# A nanobody against a bacterial anti-sigma factor antagonist

The nanobody covered the N-terminal strand of a bacterial anti-sigma factor antagonist and the helical surface beside it, a patch of exposed backbone, hydrophobic side chains and glutamates. All structures and binding effects described here were computed, and none was measured.

Target sequence: MMFSKTVEGDAIRIEISGQLDSMTAPELRPSFEALLQENPKRIVLDLSGLRLIDSSGVGAIVSLFKQVRAAGGAFEVVGVQGQPRSIFQVLRLDRVFNIA

Starting nanobody: QVQLQESGGGLVMTGGSLRLSCAVSGRTLDVLVAAWFRQAPGKEREFVSGMILASGKTYSADSVKDRFTISRDKTKNTVYLQMNSLKPEDTAVYYCAASNHLSVDGNYDESLYDYWGQGTQVTVSS

Numbering is sequential along each chain and follows no antibody scheme. At the start, CDR3 paired its backbone with target Met1, Phe3 and Lys5, while CDR1 lay against the same strand and reached Glu38. CDR2 rested on target Pro30 and Ser31, with its Lys57 forming a salt bridge to Glu27. Each round began from the working design, the best one so far.

## Round 1: S55T

The calculation strongly disfavored S55T in CDR2. The serine had rested against target Pro30, and with threonine the nanobody could no longer be placed reliably. There may have been too little room for the extra methyl group.

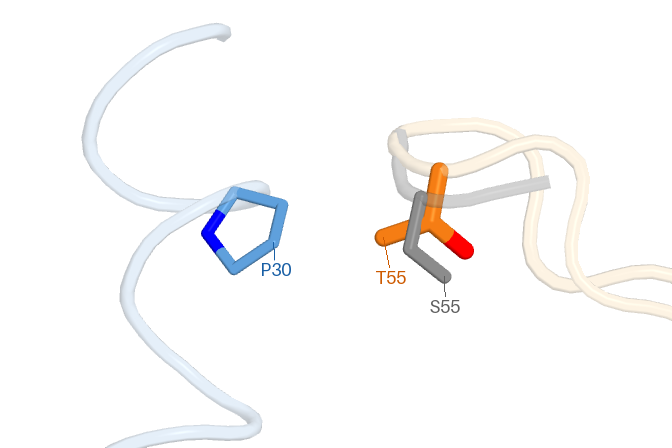
S55T beside target Pro30, with the old side chain in gray, the new one in orange and target residues in blue. Throughout, dashed lines are the polar contacts of just the one model drawn; the text follows the consensus of the predictions, so the two can differ.

## Round 2: L32F

L32F, in CDR1, was strongly disfavored too. Leucine had fitted against target Phe3, Ser4 and Lys5, whereas phenylalanine gave no dependable binding mode. Its rigid ring was probably too bulky so close to the strand.

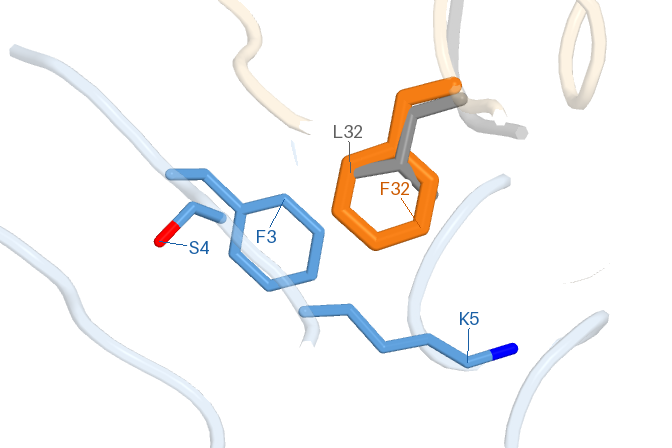
L32F with target Phe3, Ser4 and Lys5.

## Round 3: L112N

The CDR3 change L112N was disfavored. Leucine had leaned on target Met2, but asparagine found no stable partner, and binder His101 lost its hydrogen bond to target Ser4. A polar amide was presumably a poorer match for methionine.

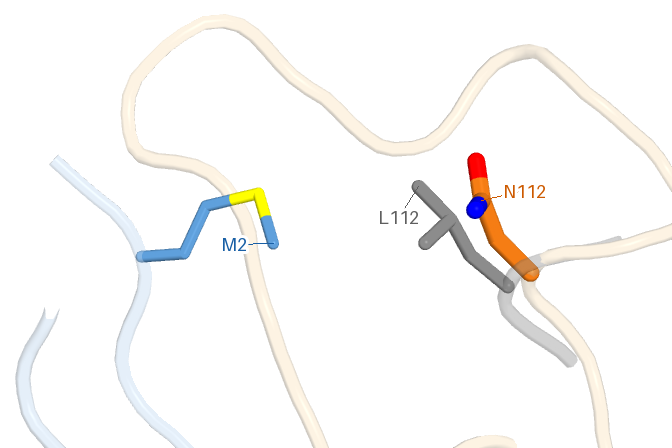
L112N with target Met2.

## Round 4: S103G

The calculation disfavored S103G in CDR3. Serine had sat against target Met2, while glycine only grazed Met1 and Met2. Removing the side chain cost packing and may also have loosened the loop.

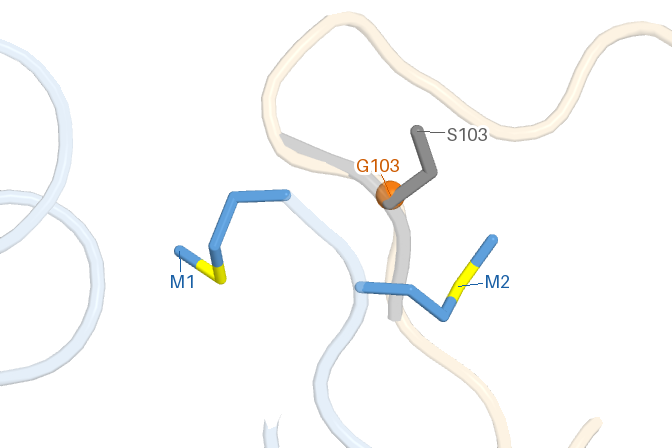
S103G beside target Met1 and Met2.

## Round 5: D30Y/N100D

Together, D30Y in CDR1 and N100D in CDR3 were strongly disfavored. Binder Asp30 had only brushed target Val7, whereas binder Asn100 had been hydrogen-bonded to the target's Lys5 backbone. The variant had no trustworthy placement, so the effects of added bulk and relocated charge could not be separated.

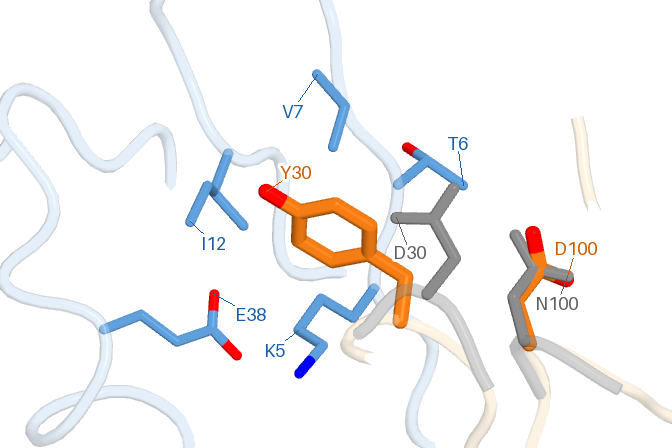
D30Y/N100D with target Lys5, Thr6, Val7, Ile12 and Glu38.

## Round 6: S55E/S103I

S55E/S103I was disfavored by a wide margin. The serines had touched target Pro30 and Met2, respectively, and enlarging them left the complex poorly defined. Crowding at either site, or repulsion between the new glutamate and target Glu27, could have been responsible.

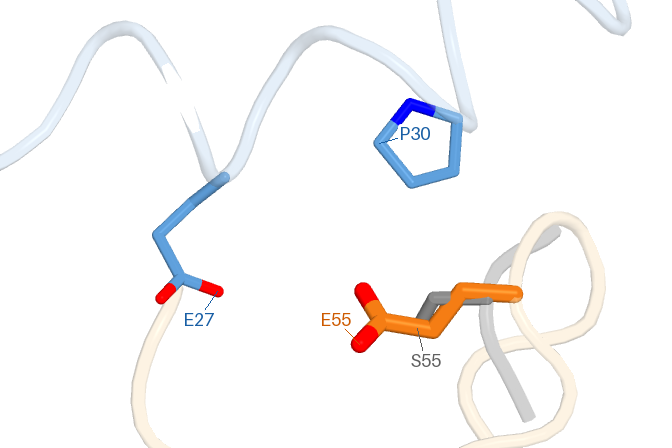
S55E near target Glu27 and Pro30.

## Round 7: L32I/A54G

The calculation strongly disfavored L32I/A54G. Binder Leu32 had lain along the target strand, and CDR2's Ala54 against target Pro30 and Ser31. Reshaping one side chain and removing the other may have spoiled the fit, but no reliable complex emerged to show how.

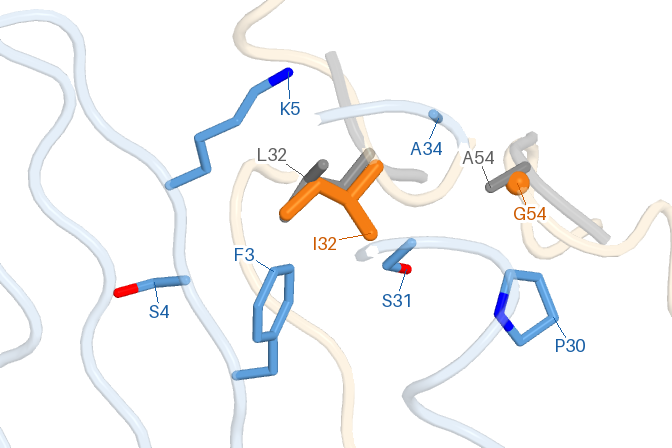
L32I/A54G with target Phe3, Ser4, Lys5, Pro30 and Ser31.

## Round 8: L32I/V104R

L32I/V104R was also heavily disfavored, leaving the nanobody's position uncertain. CDR3's Val104 had bonded to the backbone of target Met1 and nestled against Met1 and Glu27. Arginine might have been too long there despite the nearby acid, though L32I could equally have been the cause.

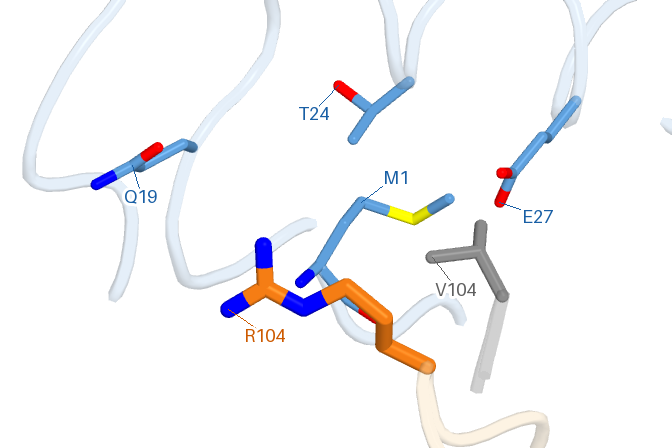
V104R among target Met1, Gln19, Thr24 and Glu27.

## Round 9: L102D

In CDR3, L102D was strongly disfavored. Leucine had covered target Phe3 while pairing with its backbone, and aspartate yielded no convincing complex. Burying a carboxylate against an aromatic ring was probably costly.

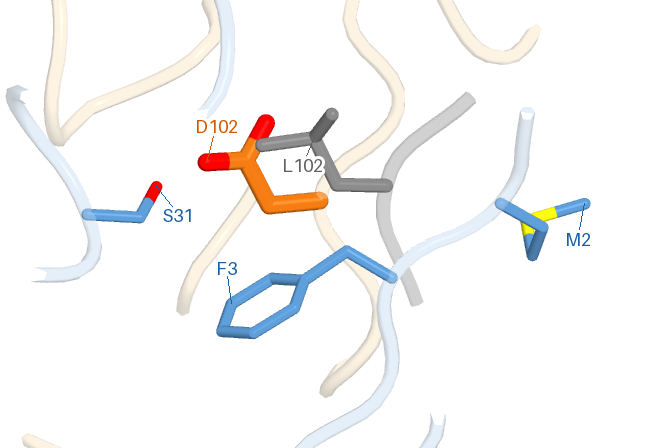
L102D laid onto the earlier design's pose, with target Met2, Phe3 and Ser31.

## Round 10: L102A

The calculation disfavored L102A, so the starting sequence remained the working design. Alanine kept the backbone bond to target Phe3 but lost the side-chain packing, and binder Ser103 came away from target Met2. This suggested that hydrophobic bulk mattered here in addition to backbone pairing.

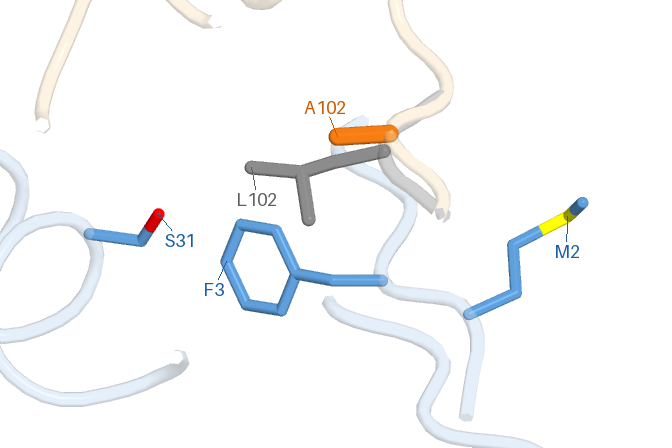
L102A with target Met2, Phe3 and Ser31.

## Round 11: L32P/L102W

L32P/L102W was favored and became the working design. Binder Trp102 retained the backbone bond to target Phe3, spread across Met1, Phe3, Glu27 and Leu28, and hydrogen-bonded to Ser31. Binder Pro32 touched only target Phe3. The indole's reach from strand to helix was a plausible source of the gain, although neither change was tested alone.

Nearby, binder Asp30 took over from Leu29 in bonding to target Lys5 and approached the like charge of target Glu38, which Leu29 had left. Binder His101 gained packing against target Met2, while binder Asn100 lost its side-chain bond to the Lys5 backbone.

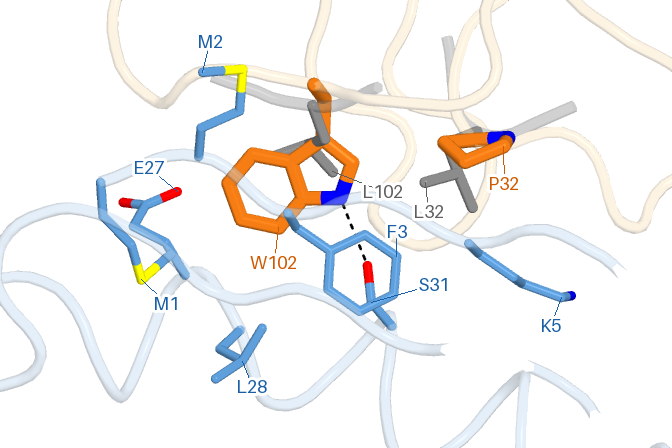
L32P/L102W with target Met1, Phe3, Lys5, Glu27, Leu28 and Ser31.

## Round 12: H101T/W102V

Against the new working design, H101T/W102V was disfavored. Like the histidine, threonine touched target Met2, and it hydrogen-bonded to Ser4. Valine held on to target Phe3 but gave up Met1 and the helix. That shorter reach probably outweighed binder Ser103's renewed contact with Met2, though the threonine may have shared the cost.

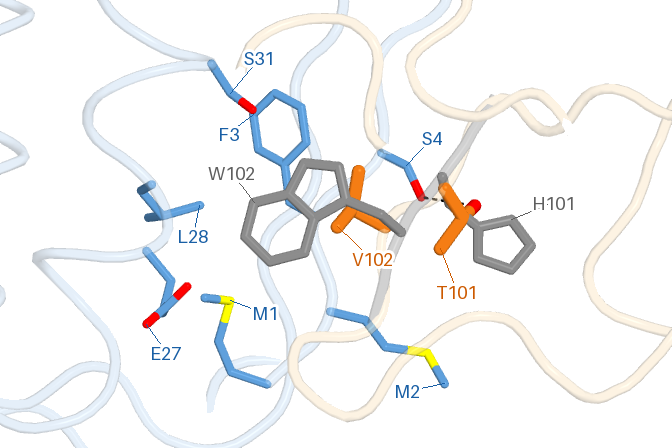
H101T/W102V with target Met1 through Ser4, Glu27, Leu28 and Ser31.

## Round 13: P32V

The calculation favored P32V, and it was carried forward. Valine lay against target Lys5, where proline had touched Phe3. Binder Leu29 recovered the backbone bond to Lys5 from Asp30, and binder Arg27 and Asp30 bonded to the backbone of target Val7. Asp30 also moved clear of target Glu38. A compact side chain without proline's backbone constraint seemed to let CDR1 settle along the strand.

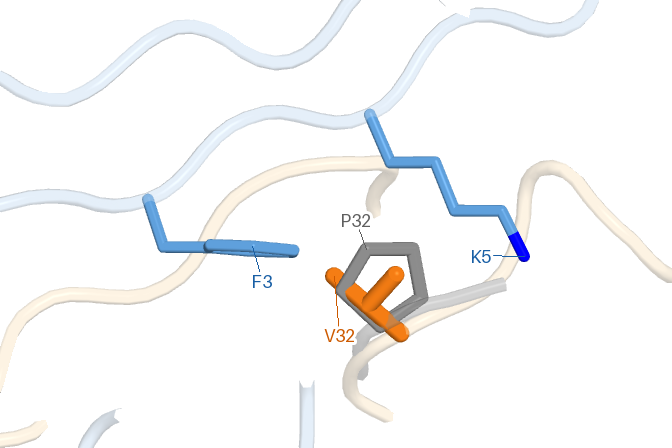
P32V beside target Phe3 and Lys5.

## Round 14: N100D

Made on its own, N100D was disfavored. In the working design, the asparagine side chain bonded to target Thr6 and the Lys5 backbone; aspartate preserved only the main-chain pairing with Lys5. The likely reason was that a carboxylate cannot donate hydrogen bonds as an amide does.

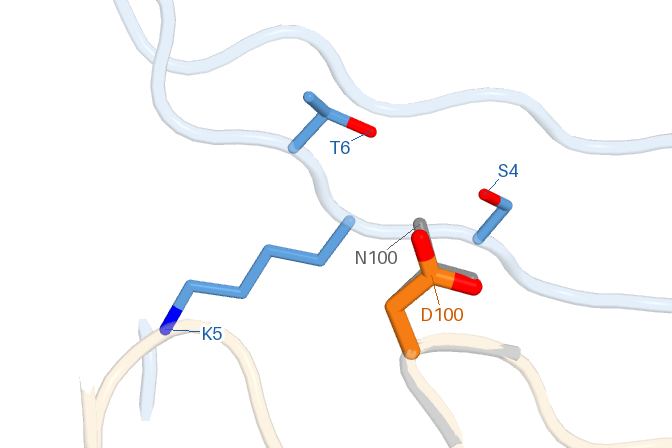
N100D with target Ser4, Lys5 and Thr6.

## Round 15: D30S

The calculation was essentially indifferent to D30S, and aspartate stayed. Serine also bonded to the backbone of target Val7, although binder Arg27 lost its own bond there. The negative charge therefore appeared dispensable.

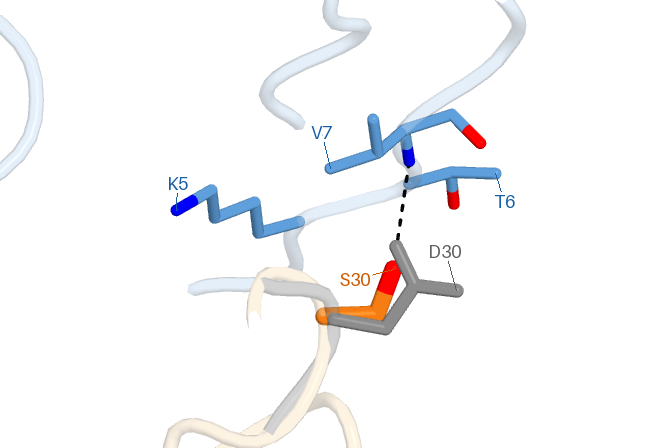
D30S beside target Lys5, Thr6 and Val7.

## Round 16: L29I/N100P

The pair L29I/N100P was disfavored. Isoleucine kept leucine's contacts with target Lys5 and Glu38 and added Val7. Proline maintained backbone pairing with Lys5 but lacked the amide's bonds to Lys5 and Thr6. Binder His101 gained a bond to target Ser4, while binder Asp30 lost its bond to Val7. Loss of the amide would fit the N100D result, but it was not isolated here.

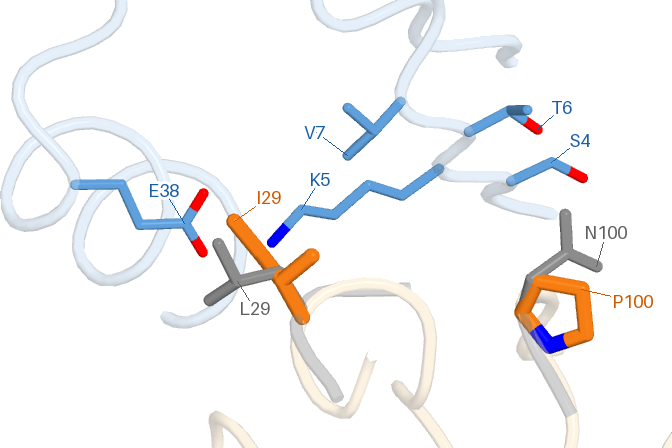
L29I/N100P with target Ser4 through Val7 and Glu38.

## Round 17: H101D

H101D, in CDR3, was strongly disfavored by the calculation. Histidine had lain across target Met2 and Ser4, and with aspartate no binding mode was well supported. A short, charged side chain was probably a poor substitute for a ring beside methionine.

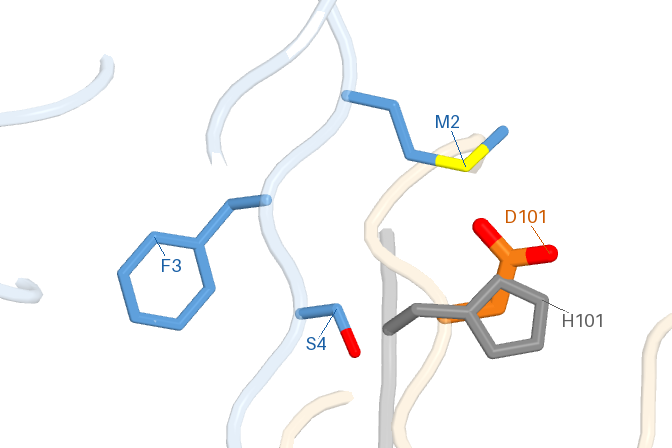
H101D laid onto the earlier design's pose, with target Met2, Phe3 and Ser4.

## Round 18: L29R

The CDR1 change L29R was favored and kept. Arginine preserved the backbone bond to target Lys5, packed against Val7 and formed a salt bridge with Glu38, which leucine had merely touched. Binder Asn100 also gained a bond to target Ser4. An aliphatic stem with a positive tip appeared to suit this partly hydrophobic, partly acidic spot.

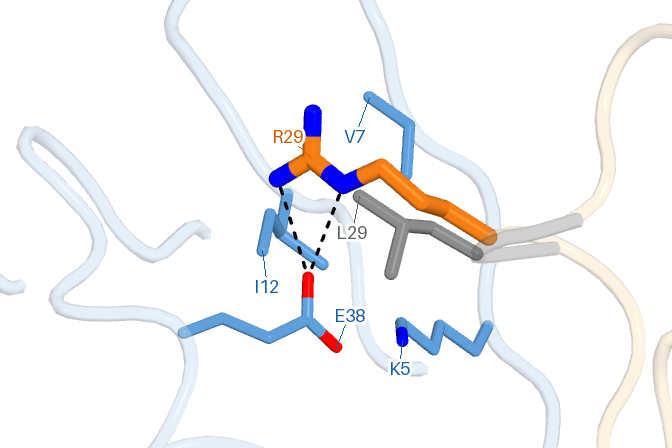
L29R with target Lys5, Val7, Ile12 and Glu38.

## The final design: L29R/L32V/L102W

The best design carried L29R/L32V/L102W and was strongly favored over the start, with a confidently predicted interface.

Final nanobody: QVQLQESGGGLVMTGGSLRLSCAVSGRTRDVVVAAWFRQAPGKEREFVSGMILASGKTYSADSVKDRFTISRDKTKNTVYLQMNSLKPEDTAVYYCAASNHWSVDGNYDESLYDYWGQGTQVTVSS

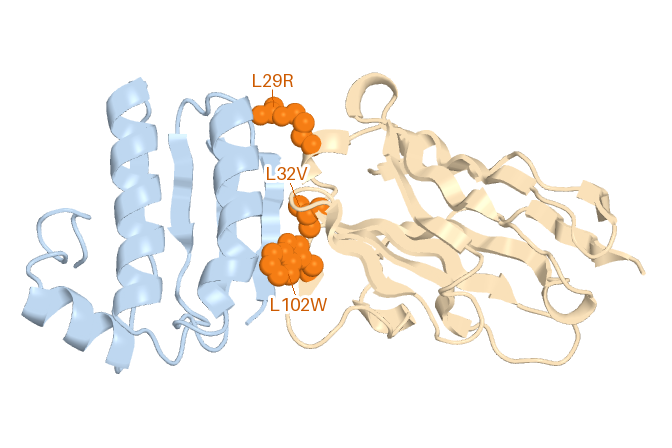
The final complex, with the target in pale blue, the binder in pale orange and side chains that differ from the start as orange spheres.

## What this target wants from a binder

The predictions favored a binder that followed the target's N-terminal strand, with the backbones of binder residues 100, 102 and 104 paired to target Lys5, Phe3 and Met1. On that frame they preferred a hydrogen-bonding amide at 100, histidine at 101 against target Met2 and Ser4, and a large hydrophobic side chain at 102. In the final model, Trp102 still spanned target Met1, Phe3 and Glu27, though its Leu28 and Ser31 contacts had not persisted.

In CDR1, they favored arginine at 29 facing target Glu38 and a compact valine at 32, with either aspartate or serine at 30 bonding to the target's Val7 backbone. CDR2 kept small residues at 54 and 55 against the helix, along with Lys57, whose salt bridge was never tested.

The predictions argued against aspartate at binder positions 100 to 102, phenylalanine at 32 and extra bulk at 55. In the starting design, they also disfavored giving up the packing of binder Ser103 or Leu112 against target Met2.